# Substitutions in a nanobody designed against a Sphingomonas Hint domain

The target was a Hint domain-containing protein from Sphingomonas.

Target sequence: MSVSIPRQRIASVTLRPMLYSGEQEGAFGGESLPIPRMGDRWAADIETAQLRLDAPGRDLVAALTQALTDDGSISIDQPNRPANMIAADGLVDGSGSGGTSLTVRGLPAGMAIARGIYFSIVHAGRRYVHMTTAASVVSSAGKVALPIWPMLRFLTVDGEIVELAQPRIEGKLTGFSGAKWIRNRIDPLGLVISERA

Starting nanobody, numbered sequentially along the chain: QVKLEESGGGLVQAGRSLRLSCAASEHLDSSYFMGWFRQAPGKERESVAVIELRFGSASYADSVKGRFTISRDNAKKTLYLQMNSLKPEDTAVYYCAAARSPISPFDSWGQGTQVTVSS

Structure prediction before any mutation:
């Protein structure tokens, strides 16, 4: 169960890939297996503004404190998204699929989705971030097969939410060790949310 | 709001080629995507080819891959669809369209041009 981190007092959220370059250890410290990149995931580098002793500052500190023991989640911005753009969420279409493509339904027919668009899949109570690797156009049936990176980390479950409008990254929070209020302020923090394996 | 006007449609024998043009009222890069759609009688409109204007990458329907090529001429504010090896199933009204954002519906459309492919 993750803690939703509010965006007030957040100066920036920057996604970066976490490549699974670590090798799986053999039984006797032996040879690593070649990795087909099934463990690739995301981290978000987060910078806060200066925090104040006000409702937004208290809300953020509370969320960060709670995230010391739970996972945190925070919304991420789409690249090149105009401020007034309307986006729609969709649903995973079909169960039991894996790999580098995700079929999504329930989107407006004729909607174009560019390469490099982020989205999250809400699967089994956790969020998994993916990025489109090529442009697609939603069919007249409201469906689209999105080519994605990284590959799916689970087999699909029909009807799970695909968050295109406001994707969220979820994972382990680091860079916060507690609130240090000095004269009713906390200096800007550098934080990281890393998706779990 | 960009205005779009298609031309170049007509009757053509199967196996032959045709090039469609779409004249735009504004520079093409005022749009994020432009594309060609088609609608055959009794069927829903489907995408044929879409180009991302800033970077030039193109996407095609499976039924036209290898036969159709989308391109543009920014100086002439014109989008093209080169249609080779035409088949009777390519018969449709072809529309030029534009979308302003990386996630958006196509919201600017031309009036369409008829392409008829005889066997």
């Amino acid at each position: 169960m993750s803690v939703s981190i509010p965006r007030q007092r957040i100066a920036s959220v920057t996604l970066r890939p976490m490549l699974y370059s670590g090798e799986q250890e053999g039984a006797f410290g032996g040879e690593s297996l070649p990795i087909p990149r099934m463990g690739d995931r995301w981290a978000a580098d987060i910078e806060t503004a200066q925090l104040r002793l006000d409702a937004p500052g208290r809300d953020l500190v509370a969320a960060l404190t709670q995230a010391l023991t739970d996972d945190g989640s925070i919304s991420i911005d789409q690249p090149n998204r105009p401020a007034n753009m309307i986006a729609a969420d969709g649903l995973v279409d079909g169960s039991g699929s894996g790999g580098t493509s995700l079929t999504v339904r329930g989107l407006p027919a004729g909607m174009a989705i560019a390469r490099g668009i982020y989205f999250s899949i809400v699967h089994a109570g956790r969020r998994y971030v993916h990025m489109t690797t090529a442009a697609s156009v939603v069919s007249s049936a409201g469906k689209v097969a999105l080519p994605i990176w990284p590959m799916l980390r689970f087999l699909t479950v029909d009807g799970e939410i695909v968050e295109l409008a406001q994707p969220r990254i979820e994972g382990k929070l680091t860079g916060f060790s507690g609130a240090k209020w000095i004269r009713n302020r906390i200096d800007p923090l550098g934080l990281v949310i890393s998706e779990r394996a | 709001q960009v205005k779009l006007e298609e031309s170049g449609g007509g009757l053509v024998q199967a196996g032959r080629s045709l090039r469609l043009s779409c004249a735009a009222s504004e520079h093409l890069d005022s749009s994020y995507f432009m594309g060609w759609f088609r609608q055959a009688p009794g069927k829903e409109r489907e995408s044929v080819a879409v180009i991302e204007l800033r970077f030039g990458s193109a996407s095609y329907a499976d039924s036209v891959k290898g036969r159709f090529t989308i391109s543009r001429d920014n100086a002439k504010k014109t989008l093209y669809l080169q249609m080779n090896s035409l088949k009777p199933e390519d018969t449709a009204v072809y529309y030029c369209a534009a979308a302003r954002s990386p996630i958006s519906p196509f919201d600017s459309w031309g009036q369409g041009t008829q392409v008829t492919v005889s066997s």

All structures and binding effects described here came from computation, and none was measured in a laboratory.

## Round 1: I103S

I103S, in CDR3, was predicted to impair binding. The isoleucine had packed against the target's M85, M111 and I117, and with serine the nanobody could not be placed reliably. A small polar side chain probably left this hydrophobic patch poorly covered.

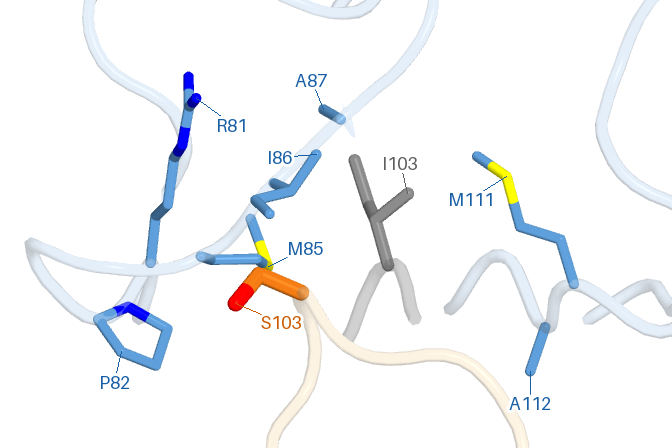
I103S on the starting pose near target M85, I86 and M111, with the old side chain gray, the new one orange and target residues blue. These views use one predicted model apiece and draw its polar contacts as dashes; a bond that most other predictions lack is treated as absent in the text.

## Round 2: I103F

The I103F variant was a poorer predicted binder than the starting design. Its pose was uncertain, although phenylalanine preserved the hydrophobic character. The patch around target M85 and M111 apparently selected for shape too, suiting a branched chain better than a broad, flat ring.

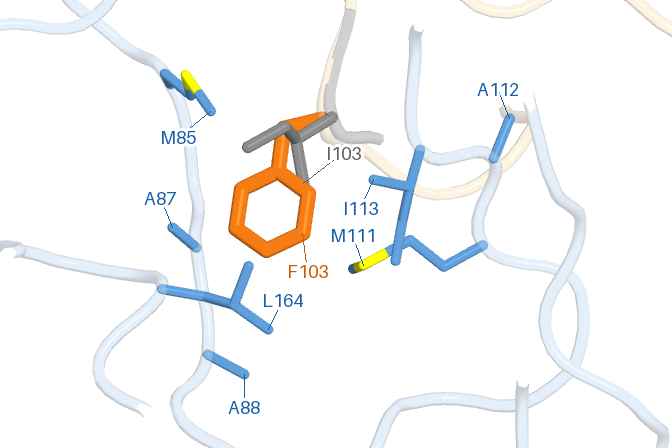
I103F with target M85, M111, I113 and L164.

## Round 3: P102S/S104W

With P102S/S104W in CDR3, computed binding went down. P102 had rested on target P82 and made a backbone-to-backbone hydrogen bond with A114, while S104 had made one with target A112. No dependable pose emerged. Losing proline's rigidity or adding tryptophan's bulk could have disturbed that pairing, but the two effects could not be separated.

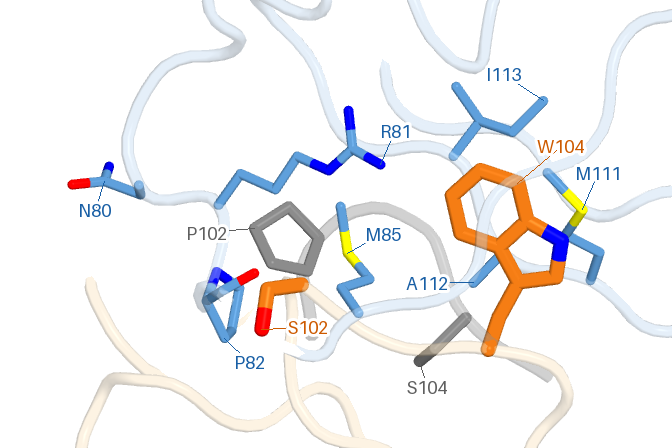
P102S/S104W on the starting pose, near target P82, M85 and A112.

## Round 4: S104L

S104L was expected to reduce affinity. It left the binding mode unresolved, even though leucine has the same backbone groups that serine had used to bond with target A112. There may have been little room for a large side chain where the two backbones met.

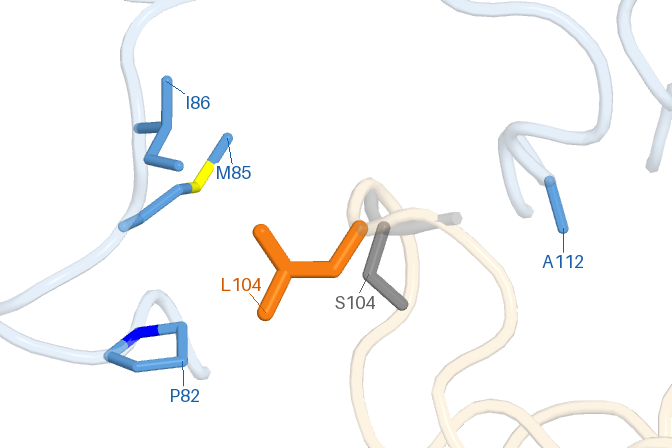
S104L with target P82, M85, I86 and A112.

## Round 5: F33D

In CDR1, F33D lowered computed binding. The ring had covered target A112, I113, A114 and A135, whereas the aspartate variant had no well-defined position on the target. A short, charged side chain was probably ill-suited to this nonpolar surface, since burying a charge costs its favorable interactions with water.

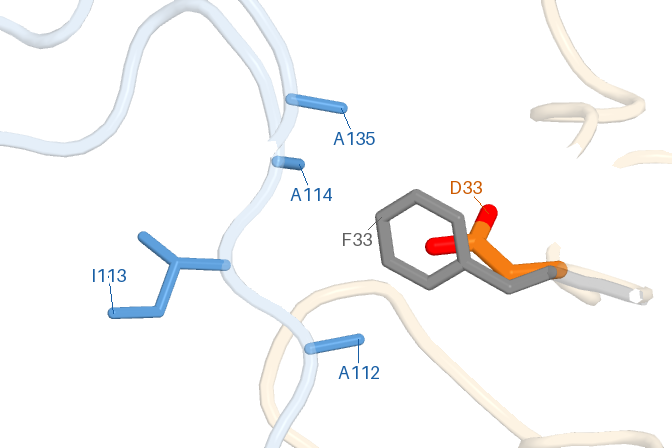
F33D on the starting pose, beside target A112, I113, A114 and A135.

## Round 6: Y32L

Y32L, also in CDR1, gave a poorer predicted binder. Tyrosine had lain against target A114, and with leucine the modelled complex became unreliable. The contact may have needed the reach and flat face of an aromatic ring.

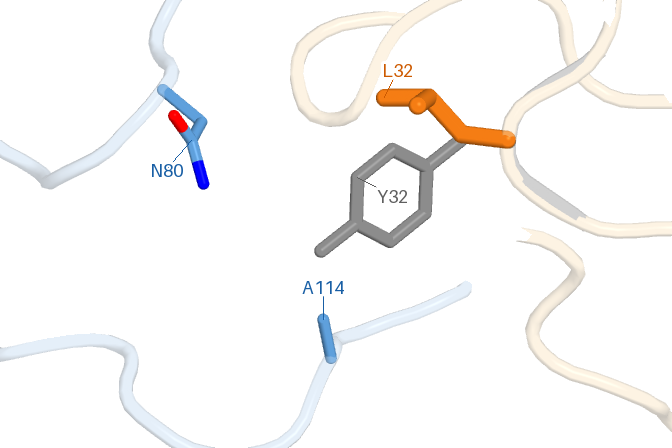
Y32L on the starting pose, near target N80 and A114.

## Round 7: E52A

The CDR2 substitution E52A was predicted to impair binding. Glutamate had only grazed target A114, yet the alanine variant lacked a trustworthy pose. So marginal a contact did not explain the loss, and the starting design remained the running best.

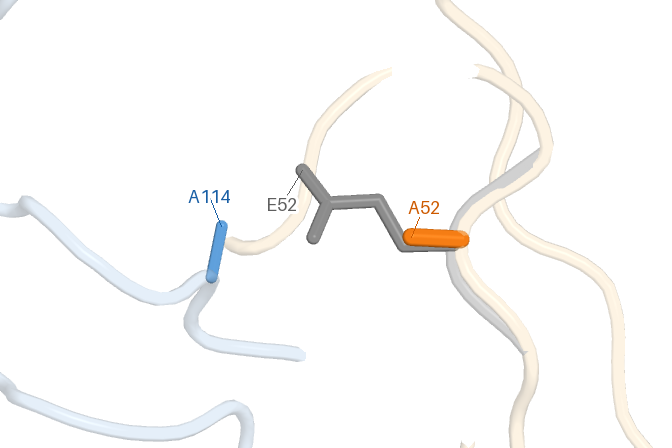
E52A on the starting pose, next to target A114.

## Round 8: S59W

Computed binding went up with S59W in CDR2. Serine had scarcely reached target A135, but tryptophan packed against S136 and V137, plausibly because its large ring could span the gap to that strand.

Elsewhere, the nanobody's I103 gained contact with target I113, while F33 lost target A135 and framework residues F37 and E44 lost their packing on target V137 and S140, respectively. The variant became the running best despite those losses.

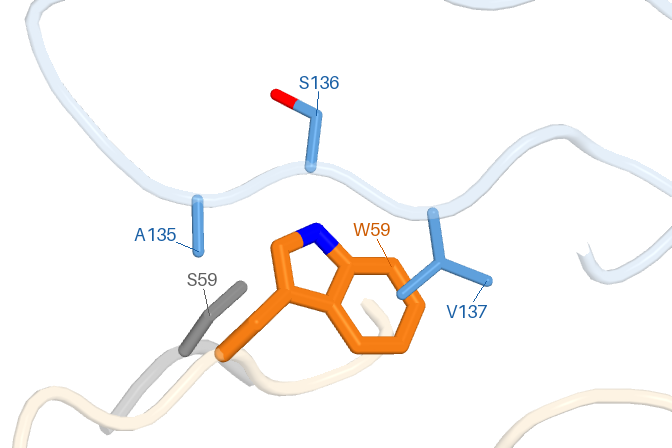
S59W with target A135, S136 and V137.

## Round 9: S101V

Added to the S59W design, S101V in CDR3 was expected to reduce affinity. Serine had sat against target P82, while valine kept no consistent contact with the target. Its branched side chain may have fitted poorly beside this target loop.

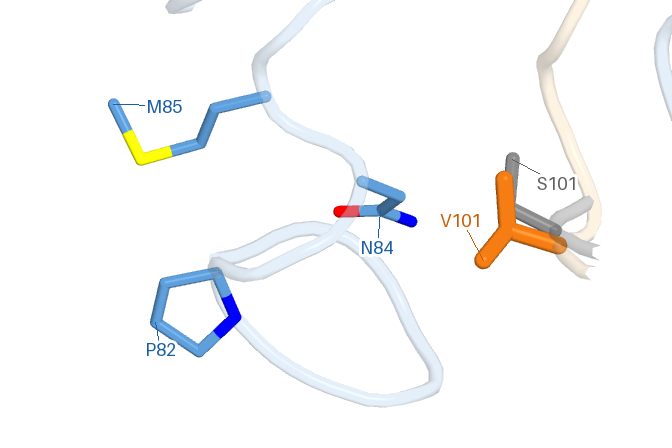
S101V with target P82, N84 and M85.

## Round 10: F33Y

F33Y made a far poorer predicted binder than the running best. Phenylalanine had packed on target A112, I113 and A114, and one added hydroxyl was enough to put the pose in doubt. As with aspartate, a polar group seemed unwelcome here, and crowding may have contributed.

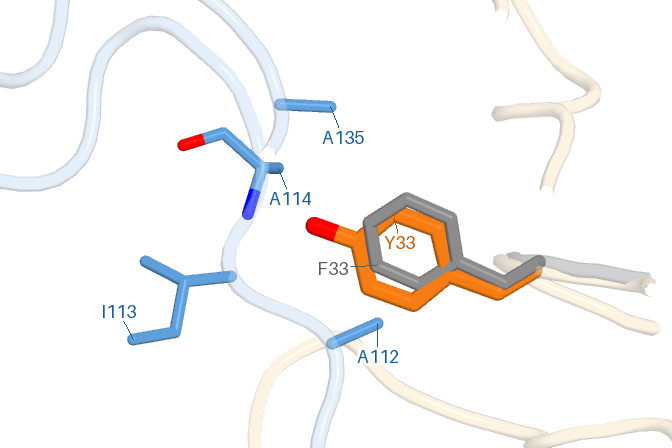
F33Y on the preceding design's pose, beside target A112, I113, A114 and A135.

## Round 11: V50Y/S101V

Computed binding fell steeply with V50Y/S101V. V50, in CDR2, had touched target V137, and S101 had touched target P82, but the variant could not be positioned with confidence. S101V alone had cost less, suggesting that tyrosine added to the damage, perhaps by crowding target V137. V50Y was not tried by itself.

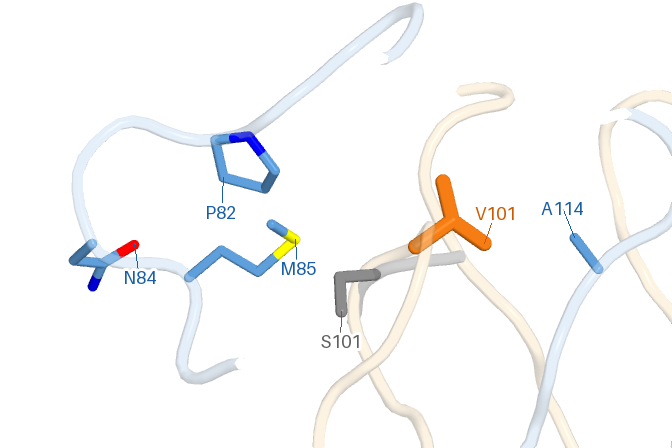
The S101V substitution of this pair, with target P82, N84, M85 and A114.

## Round 12: P105L

P105L, in CDR3, was predicted to improve binding greatly. Proline had packed on target I86; leucine kept that contact and also reached M111. Its longer aliphatic chain probably covered more of the hydrophobic surface next to the nanobody's I103. Although S47 lost contact with target V137 and I103 with target I113, P105L joined S59W in the running best.

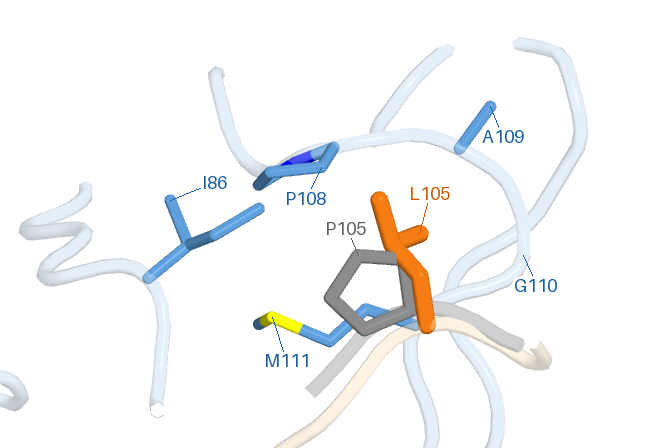
P105L with target I86, P108 and M111.

## Round 13: Y32W/S104A

The Y32W/S104A pair was expected to enhance affinity. Tryptophan retained tyrosine's contact with target A114 and added one with N80, consistent with a preference for a broad ring. Alanine preserved the backbone hydrogen bond to target A112 while staying small. Neither substitution was tested alone, so the gain belonged to the pair, and both were carried forward.

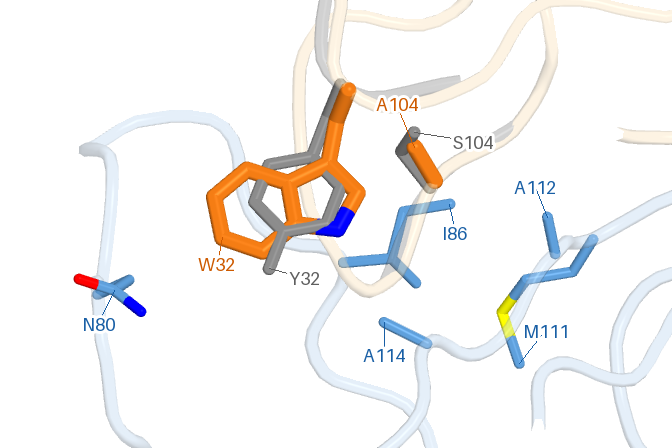
Y32W/S104A with target N80, A112 and A114.

## Round 14: R100Q

R100Q, in CDR3, left computed binding about the same. Arginine had brushed target P82 and N84, glutamine brushed only N84, and the nanobody's W32 lost its packing on target A114. The positive charge at this peripheral position seemed to matter little. The running best kept R100.

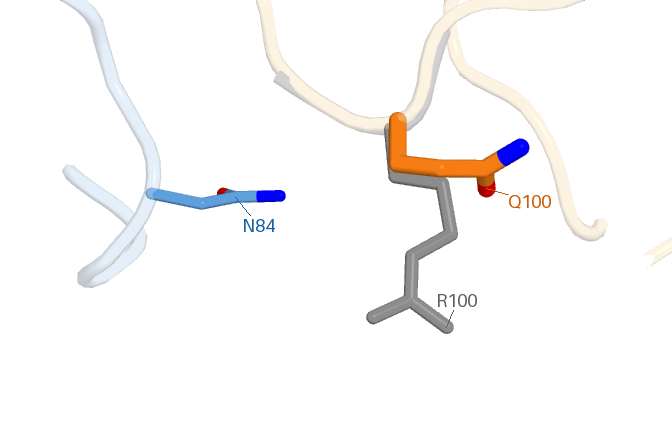
R100Q beside target N84.

## Round 15: E52F

E52F was predicted to impair binding severely. In the running best, E52 packed on target A114 and hydrogen-bonded to the backbone of R115; with phenylalanine, no credible pose was found. Neither phenylalanine nor alanine has a side chain able to make that bond, which could account for both results, although the bond had not been evident in the starting design.

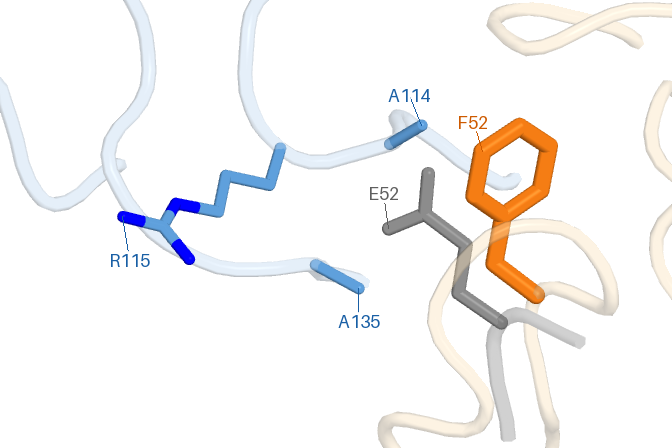
E52F with target A114, R115 and A135.

## Round 16: L105Y

With L105Y, computed binding dropped sharply. Tyrosine still packed on target I86 but exchanged leucine's contact with M111 for one with P108. Proline had also missed M111, so reaching that methionine with an aliphatic chain probably underlay leucine's advantage. The substitution was not kept.

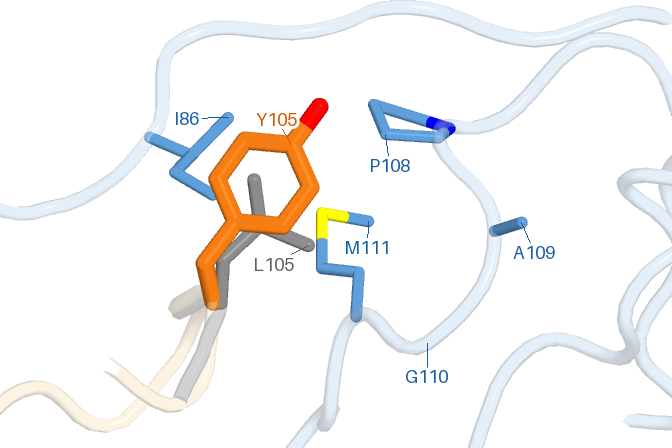
L105Y with target I86, P108 and M111.

## The resulting design

The best design overall carried Y32W/S59W/S104A/P105L. It was a far better predicted binder than the starting nanobody, and its interface was modelled with confidence.

Final sequence: QVKLEESGGGLVQAGRSLRLSCAASEHLDSSWFMGWFRQAPGKERESVAVIELRFGSAWYADSVKGRFTISRDNAKKTLYLQMNSLKPEDTAVYYCAAARSPIALFDSWGQGTQVTVSS

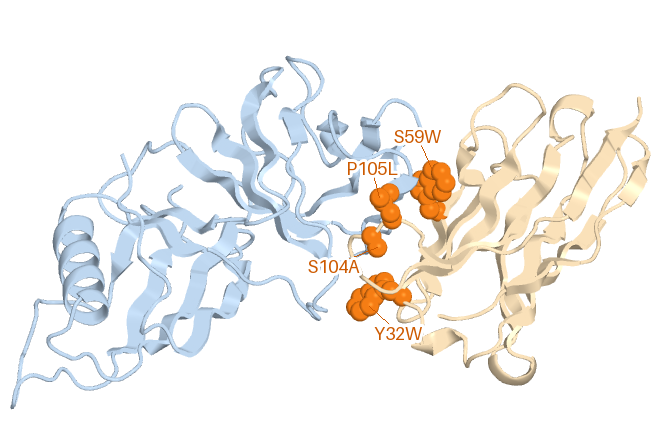
The whole final complex, with the target pale blue, the nanobody pale orange and the side chains that differ from the start as orange spheres.

## What this target wants from a binder

The predictions favored a CDR3 that combined backbone pairing with well-fitted hydrophobic side chains. The nanobody's P102, I103 and A104 made backbone hydrogen bonds to target A114, I86 and A112, respectively. I103 packed against target M85, M111, I117 and L164, and L105 against target I86 and M111. Branched aliphatic residues did best at both positions, while the flanking positions 101 and 104 appeared to need small ones.

Around that loop, the models favored aromatic rings on the nanobody: F33 over target A112 to A114, W59 along target A135 to V137, and W32, supported only together with A104, by target N80 and A114. They also favored keeping E52 for its bond to the target's R115 backbone.

The changes to avoid, by these predictions, were polar groups at nanobody position 33, serine or phenylalanine at 103, tyrosine at 105, valine at 101, bulk at 104, leucine at 32 and nonpolar replacements at 52. V50Y and P102S were suspect too, but had been tried only alongside other substitutions.